Tuning a minibinder against a YtkA-like domain

The target is a YtkA-like domain-containing protein from a Myxococcales bacterium, and the sequence used here may be just one domain of it. The binding site is a patch of beta strands and their neighbouring loops.

Target sequence: MTEILIPFLWLLAPPAQAVADAPPPAPSARILQRQLAGKQVSIEILPGVPKMNTVTEVKVQISKKGPAGPVPVTTARLSAEIRPDLKVTKDRKLRRSLRKAKPLGRWVHSLPDRGTYGFHVTLPASGSYLVKLSGQIGDAEVETEFGLHADVWPAPDLQAEQASQPTSGRSRRPLLRRR

Starting minibinder, 74 residues: MKSFEEIYKEYKEKLNNPNLSFDEGEKVLDEISEIQIELEKNPTPENEKRIKLLYKIGKKYFKRLMKIFKKEQQ

A model of the two together, with the target as the first chain:
């Protein structure tokens, strides 16, 4: 443990103090619950408010009731299709851009925790999207939808303007203040 | 080691094999998904094309599975 302290520790927060004072840096997740084919399906979206052109992680946990509590379901085969939700997009520039966007397709893979599955998606424009998860859980065909909303990242012109503004330590989110 | 084109060709051939077991097909789709995830980390136009190709080669196999599944339920 202490041998890590040598190079530049120097600079010299004591390790214990740095650990104790650091808030957990976890971005907020958004969690959705579904019942599909008699199974409990938990969908975790990270970050809970996606940002355009940044990876959004989607984790799906599937379980069934067992005598001693939830039992992971390891028999899912799912795909995800992500498309713009034009009905809820009101900005005319964004709507025009989203209408031309092709649907995105991802295969949902098994994760090391049993009964857990996932995929990543990078949303190419700000706005609202619909995710359709479909496939099989065991022998049952399943389908569900949920919404994602990608925040505007500054366009090149907008990024230049925002970069010239004072950047406060809060640009990362007030979430750090909750600790 | 292998180029994307070699990997793509291998996975396409596996998924087009009518003798592919469910377990083998699941493993191939998991591997394809993991490659899609790696490509997402650097979303260049070329990587977006690769992600799309990897989705397309699994769709034919997936449709075949769903058709077989429905037949077995009857």
């Amino acid at each position: 443990m202490t041998e890590i302290l040598i190079p530049f520790l120097w600079l010299l927060a004591p390790p214990a103090q740095a650990v104790a004072d650091a808030p957990p840096p976890a971005p907020s997740a958004r969690i959705l619950q579904r019942q599909l084919a008699g199974k409990q399906v938990s969908i975790e979206i990270l970050p809970g408010v996606p940002k355009m052109n940044t990876v959004t992680e989607v984790k799906v946990q599937i379980s069934k009731k067992g005598p001693a509590g939830p039992v992971p379901v390891t028999t899912a085969r799912l795909s995800a299709e992500i498309r713009p939700d034009l009905k809820v997009t009101k900005d005319r520039k964004l709507r025009r851009s989203l209408r031309k966007a092709k649907p995105l397709g991802r295969w949902v893979h098994s994760l090391p925790d049993r009964g857990t599955y996932g995929f990543h998606v990078t949303l190419p424009a700000s706005g609202s999207y619909l995710v359709k998860l479909s496939g099989q859980i065991g022998d049952a065909e399943v389908e569900t939808e949920f919404g994602l909303h990608a925040d505007v990242w500054p366009a090149p012109d907008l990024q230049a303007e925002q970069a010239s503004q004072p950047t406060s330590g809060r640009s990362r989110r007030p979430l750090l203040r909750r600790r | 080691m292998k180029s994307f084109e070699e990997i793509y060709k291998e996975y396409k051939e596996k998924l087009n094999n009518p003798n592919l077991s469910f377990d083998e097909g699941e493993k191939v789709l998991d591997e394809i998904s993991e490659i899609q995830i790696e490509l997402e980390k650097n979303p260049t136009p070329e990587n977006e094309k690769r992600i799309k190709l990897l989705y397309k080669i699994g769709k034919k196999y997936f449709k075949r599975l769903m058709k077989i599944f429905k037949k077995e339920q009857q």

The binder's second helix, including positions 26 to 40, lies along target G105 to S110 and reaches target R77 and H120 to T122. Its third helix, including positions 51 to 69, also meets target G105 to W107, as well as target E81 and the loop around target Q136.

All structures and binding outcomes here are computed, not measured. Each mutant is built from the best design so far, called the reference, and compared with it. Replacements are always in the binder, and target residues are labelled as such.

1. Is E40F/F62Q an upgrade over the starting design? Prediction: no, a large downgrade. In the reference, E40 forms a salt bridge with target R106 and hydrogen-bonds to target T122, while F62 rests against target R77, W107 and G135. The mutant has no reliable bound structure. Phenylalanine cannot make glutamate's polar bonds and glutamine offers less nonpolar surface, so either replacement could be responsible.

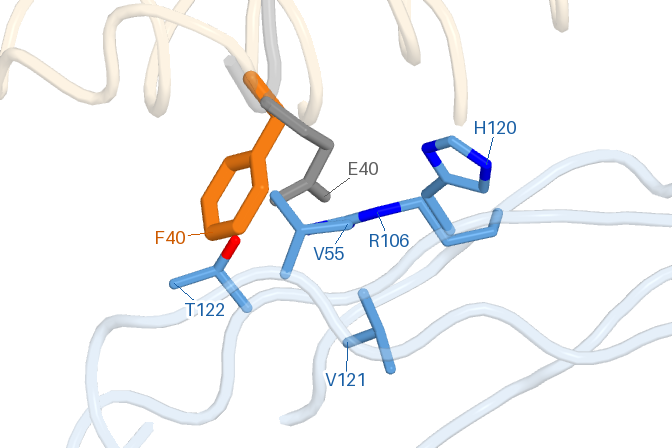
E40F overlaid on the reference pose near target R106, H120 and T122, with the old side chain gray, the new one orange and target residues blue. In every panel, a dashed line is a polar contact in that particular model; the text goes by what most predictions agree on, which may be fewer bonds.

2. Would one expect I37L/F69Y to bind less well than the reference? Prediction: yes, far less well. I37 sits against target H109 and H120, and F69 touches target D139. Both replacements look mild, one moving a branch point and the other adding a hydroxyl, yet the mutant cannot be placed on the target with confidence. The contacts do not explain why.

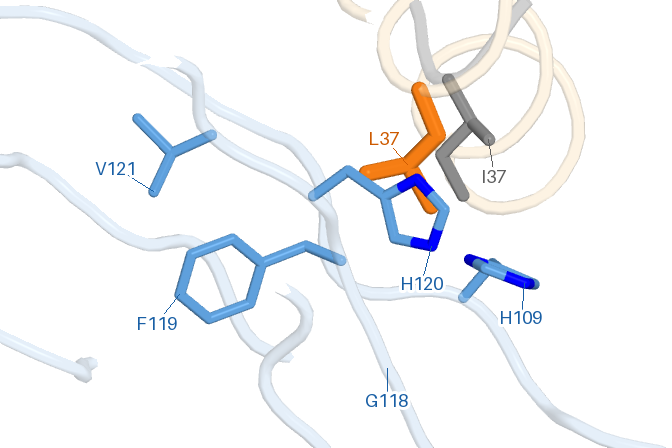
I37L overlaid on the reference pose near target H109, F119 and H120.

3. Does E34K/I37T reduce affinity? Prediction: no, it raises it. K34 touches target H109 as the glutamate does, while T37 keeps only the isoleucine's contact with target H120. Nearby, binder S33 gains a hydrogen bond to the backbone of target H109. The smaller threonine may let the helix settle more comfortably, though its effect cannot be separated from the charge reversal. Both replacements enter the reference.

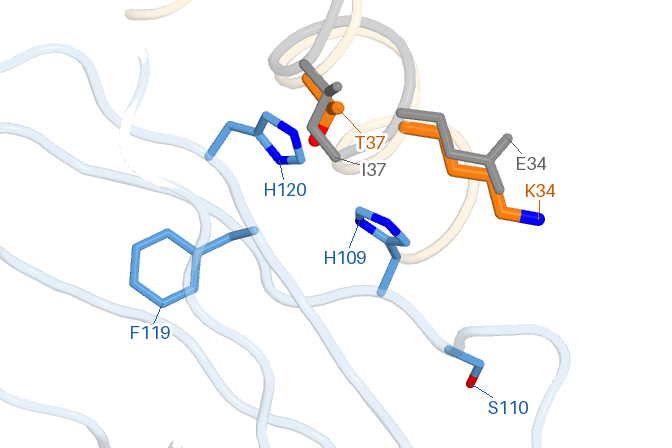
E34K and I37T beside target H109, S110 and H120.

4. True or false: S33T/Q36I binds less tightly than the reference. Prediction: true, by a wide margin. S33 hydrogen-bonds to the target backbone at W107 and H109, and Q36 does so at target G105 and W107. No dependable pose emerges for the mutant. Isoleucine has no amide to offer the strand, and threonine's extra methyl may crowd a close approach.

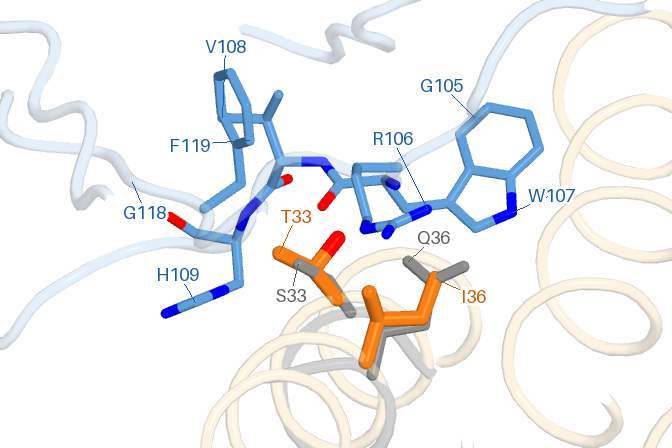
S33T and Q36I overlaid on the reference pose along target G105 to H109.

5. Does F62W/M66F make a better binder? Prediction: no, a much worse one. W62 still meets target R77 and W107 but loses target G135, while F66 keeps target Q136 and adds target E141. On the other helix, binder E26 no longer packs against target R77, and D30 loses its bond to the backbone of target S110. The larger rings may prop that helix out of place.

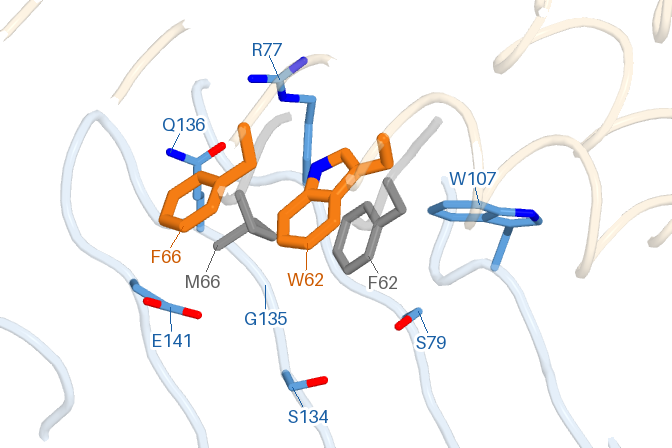
F62W and M66F among target R77, W107, Q136 and E141.

6. Is K34R/Q36E a gain, a loss or neutral for binding? Prediction: a large loss. R34 stays against target H109 and adds a hydrogen bond to the backbone of target S110. E36 keeps the bond to target W107 but loses the one to target G105 and the packing against target R106. Glutamate lacks glutamine's hydrogen-bond donor, which may cost more than the arginine recovers.

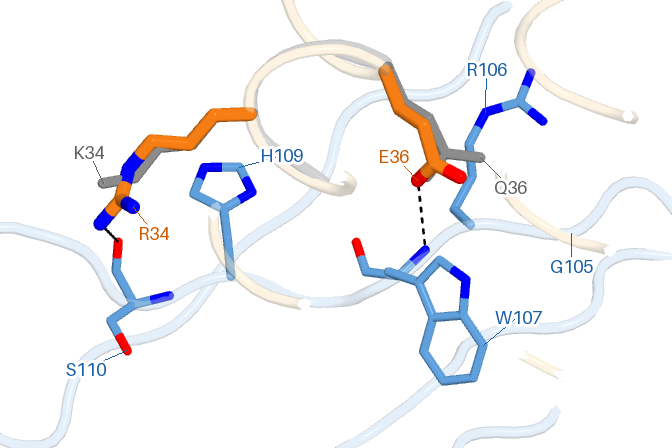
K34R and Q36E beside target G105, R106, W107, H109 and S110.

7. Is S33G/F62M an upgrade over the reference? Prediction: yes, an upgrade. G33 gives up the serine's hydrogen bonds and only grazes target W107 and H109. M62 keeps target W107 but loses target R77 and G135. Meanwhile, binder T37 gains packing and a hydrogen bond with target H109. Less bulk may allow a better overall fit, although neither replacement is tested alone. Both are carried forward.

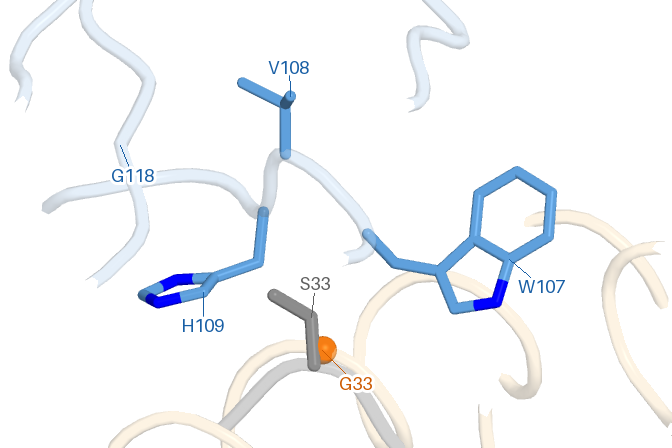
S33G beside target W107, V108 and H109.

8. Would one anticipate weaker binding from G33T/E40K? Prediction: yes, much weaker. The mutant finds no trustworthy pose, so the explanation rests on the reference. Lysine would put a positive charge where E40 pairs with the positive target R106, and threonine would add a branched side chain where glycine faces target W107 and H109. Repulsion and crowding are both plausible.

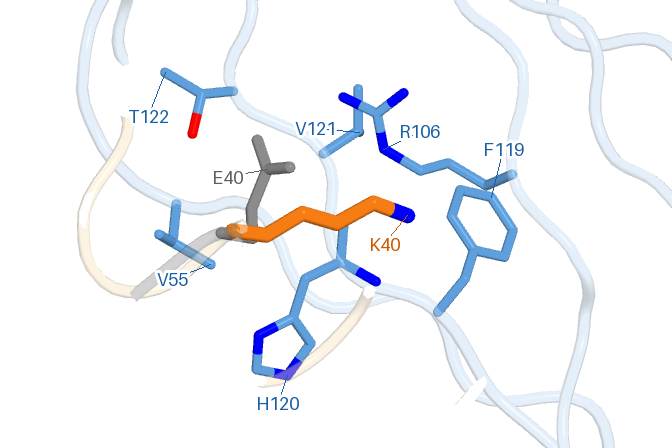
E40K overlaid on the reference pose near target R106, H120 and T122.

9. Does Y55G/K59N lower affinity? Prediction: yes, sharply. Y55 lies across target S79, E81, G105, R106 and W107 and hydrogen-bonds to target E81, which also forms a salt bridge with binder K59. Glycine removes the whole ring and asparagine removes the charge. The mutant's position is uncertain, but losing so broad a packing surface is a likely contributor.

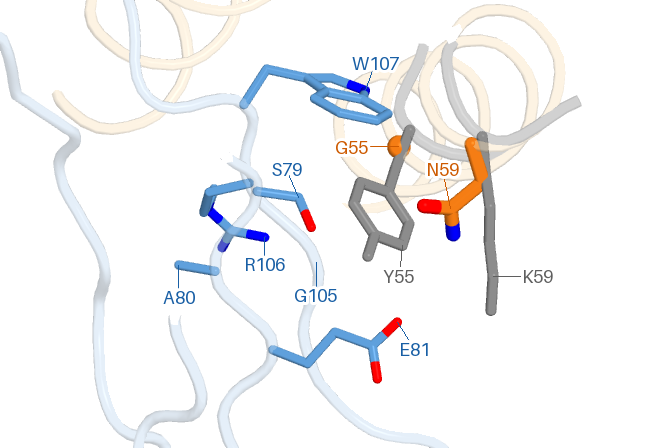
Y55G and K59N overlaid on the reference pose near target S79, E81 and W107.

10. True or false: D30T/Y55F binds less tightly than the reference. Prediction: false, binding is roughly equal. T30 loses the aspartate's hydrogen bonds to target S110. F55 loses the bond to target E81 but keeps all of tyrosine's packing partners, suggesting that the ring matters more than its hydroxyl. New contacts, including binder K59 with target W107, may offset the losses. The reference stays.

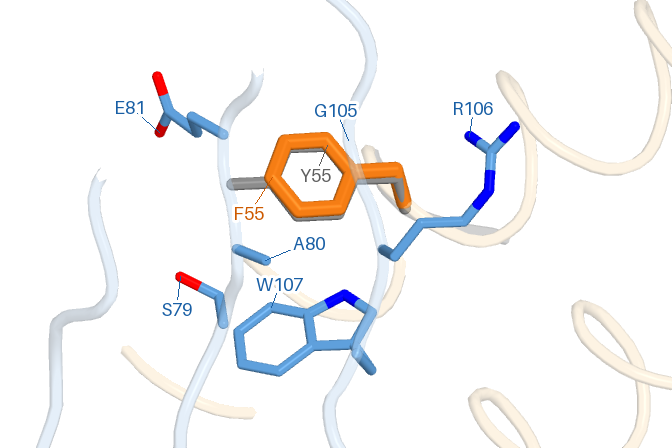
Y55F among target S79, E81, R106 and W107.

11. Does T37N/M66T improve the binder? Prediction: no, it makes it worse. N37 keeps a hydrogen bond to target H109 and adds one to the backbone of target H120, but no longer packs against target H109. T66 scarcely reaches target Q136 and E141, which methionine covers. The extra bond apparently does not repay the lost packing.

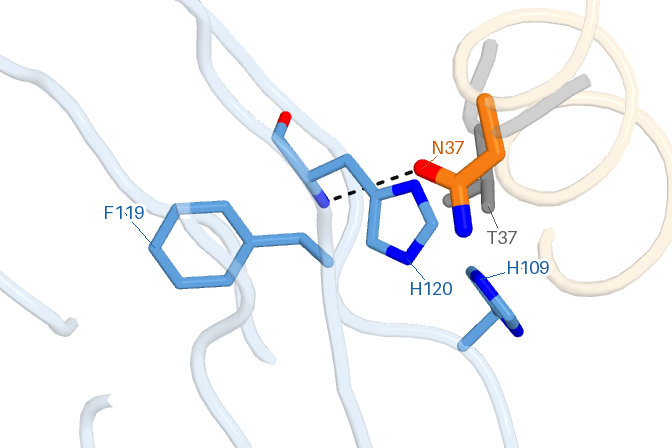
T37N beside target H109, F119 and H120.

12. Is L29S/Q36V a gain, a loss or neutral? Prediction: a large loss. L29 leans on the ring of target W107, and Q36 bonds to the target backbone at G105 and W107. The mutant has no convincing bound arrangement. Small, polar serine is probably a poor partner for the tryptophan, and valine's side chain cannot hydrogen-bond at all.

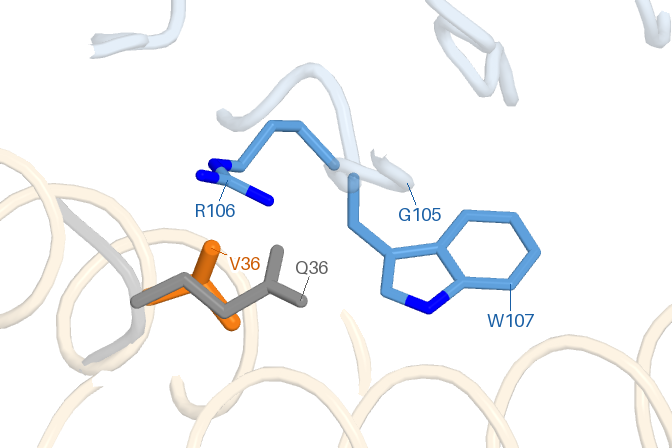
Q36V overlaid on the reference pose near target G105, R106 and W107.

13. Is E40D/F69E an upgrade? Prediction: no, a sideways move. The shorter D40 loses target V121 and T122 but preserves the salt bridge with target R106 and the contact with target H120. E69 trades packing against target Q136 for a hydrogen bond to it. This suggests that charge matters more than reach at position 40. Neither replacement is kept.

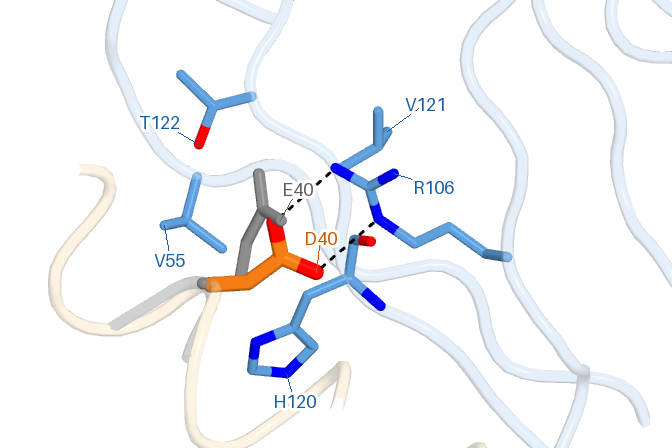
E40D beside target R106, H120, V121 and T122.

14. Would one expect L29Y/G58K to bind less well? Prediction: yes, far less well. Y29 makes only glancing contact with target W107, the leucine's partner, while K58 presses against that ring where glycine hardly meets it. Binder Q36 and E40 pick up target H109, but F22 and E26 lose their packing against target R77. Added bulk around the tryptophan seems to disturb the second helix.

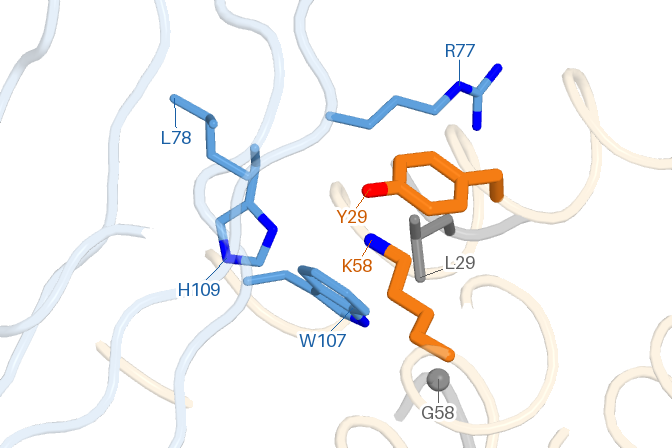
L29Y and G58K near target R77, W107 and H109.

15. Does Y55I/K59N reduce affinity? Prediction: yes, greatly. I55 still touches target G105 to W107 but misses target S79 and E81, and N59 cannot keep the salt bridge to target E81. Binder D30 also loosens its hold on target S110. A new salt bridge between binder K70 and target E141 appears too little to compensate.

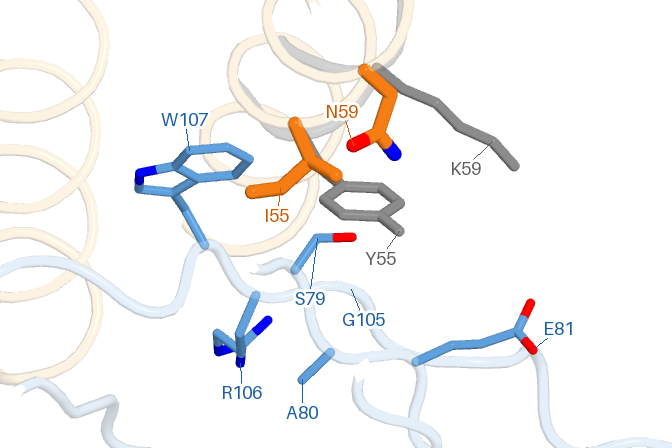
Y55I and K59N near target S79, E81, R106 and W107.

16. True or false: Y55I/M62F binds less tightly than the reference. Prediction: true, much less tightly. I55 again loses target S79 and E81, the restored F62 meets target R77 instead of W107, and the binder shifts on the target. K59 is unchanged this time, which strengthens the suspicion that isoleucine cannot stand in for the ring at position 55.

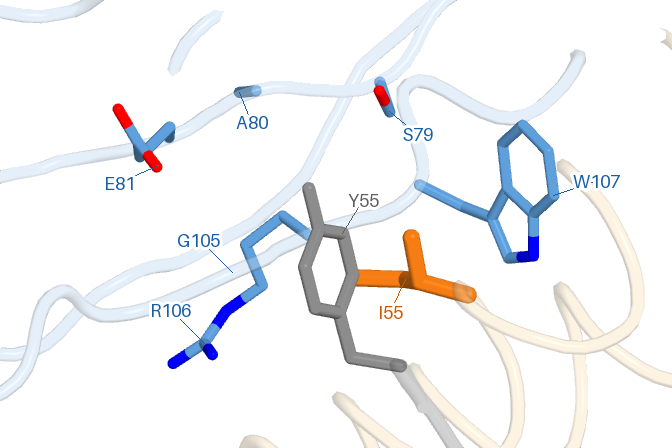
Y55I among target S79, E81, G105 and W107.

17. Does L29F/G33D make a better binder? Prediction: no, a far worse one. F29 keeps target W107 and adds target R77. D33 goes beyond glycine's faint contacts, forming a salt bridge with target R77 and touching target H109. However, binder D30 loses its contacts with target S110. Mutant 10 tolerates a similar loss, so crowding by the larger side chains may be the better explanation.

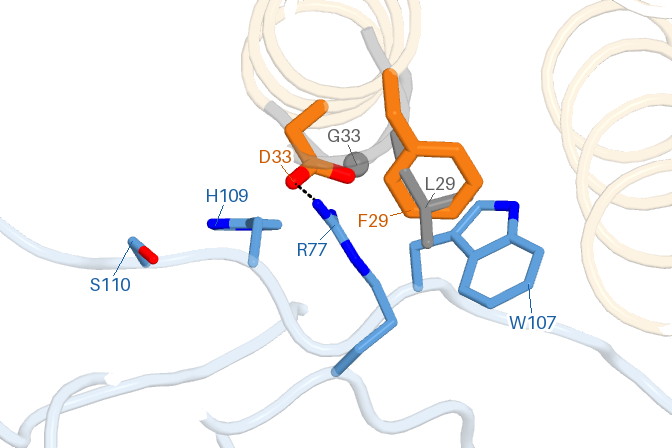
L29F and G33D near target R77, W107, H109 and S110.

18. Is K59E/I68L a gain, a loss or neutral? Prediction: neutral. E59 turns the salt bridge with target E81 into a close meeting of like charges, while binder Y55 gains a hydrogen bond to target S79. Neither side chain at position 68 makes steady contact with the target. The salt bridge seems dispensable, and the reference is unchanged.

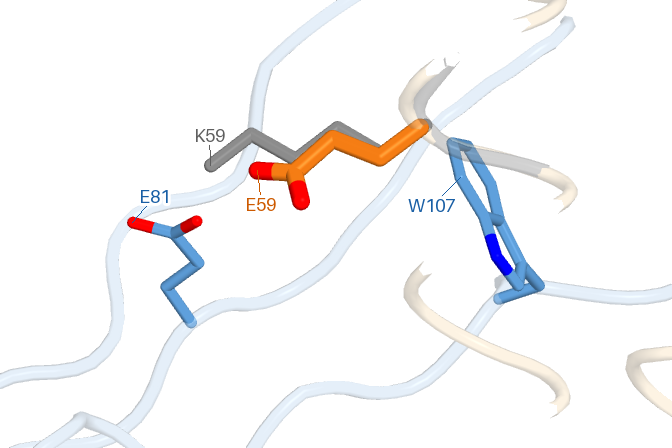
K59E near target E81 and W107, with the reference binder overlaid on the mutant's pose.

The best design overall is mutant 7, which carries S33G/E34K/I37T/F62M. Its interface is modelled with confidence, and it is predicted to bind far better than the starting design.

Final sequence: MKSFEEIYKEYKEKLNNPNLSFDEGEKVLDEIGKIQTELEKNPTPENEKRIKLLYKIGKKYMKRLMKIFKKEQQ

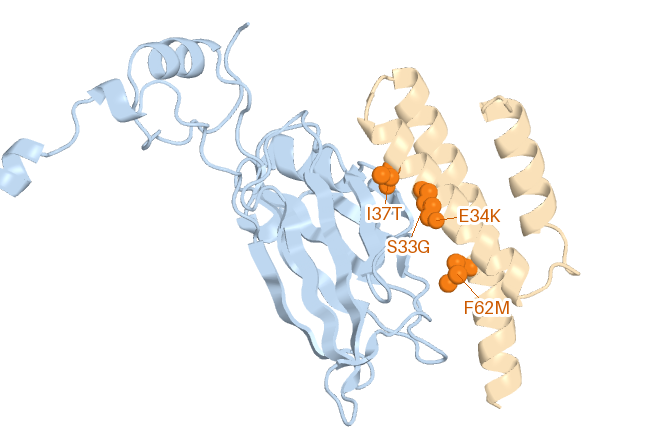
The final complex, with the target pale blue, the binder pale orange and side chains that differ from the start as orange spheres.

So what does this target want? Every mutant carries two replacements, so lessons about single positions are inferences, but the predictions point to three anchors. They favor glutamine at 36 to hydrogen-bond with the backbone of target G105 and W107, an acidic residue at 40 to pair with target R106, and an aromatic ring at 55, tyrosine or phenylalanine, to span the strands carrying target E81 and W107.

Around those anchors, the predictions favor modest size: leucine at 29 and methionine at 62 against target W107, glycine at 33 and 58, and threonine at 37 with lysine at 34 beside target H109. Methionine at 66 reaches the loop at target Q136. Positions 30, 59 and 69 appear more forgiving.

The changes to avoid, as modelled, are removing the amide at 36, the negative charge at 40 or the ring at 55, shrinking 29 to serine, and adding bulk at 29, 33, 58 or 62. An extra hydrogen bond or salt bridge is not expected to help if the helices fit less well around target W107.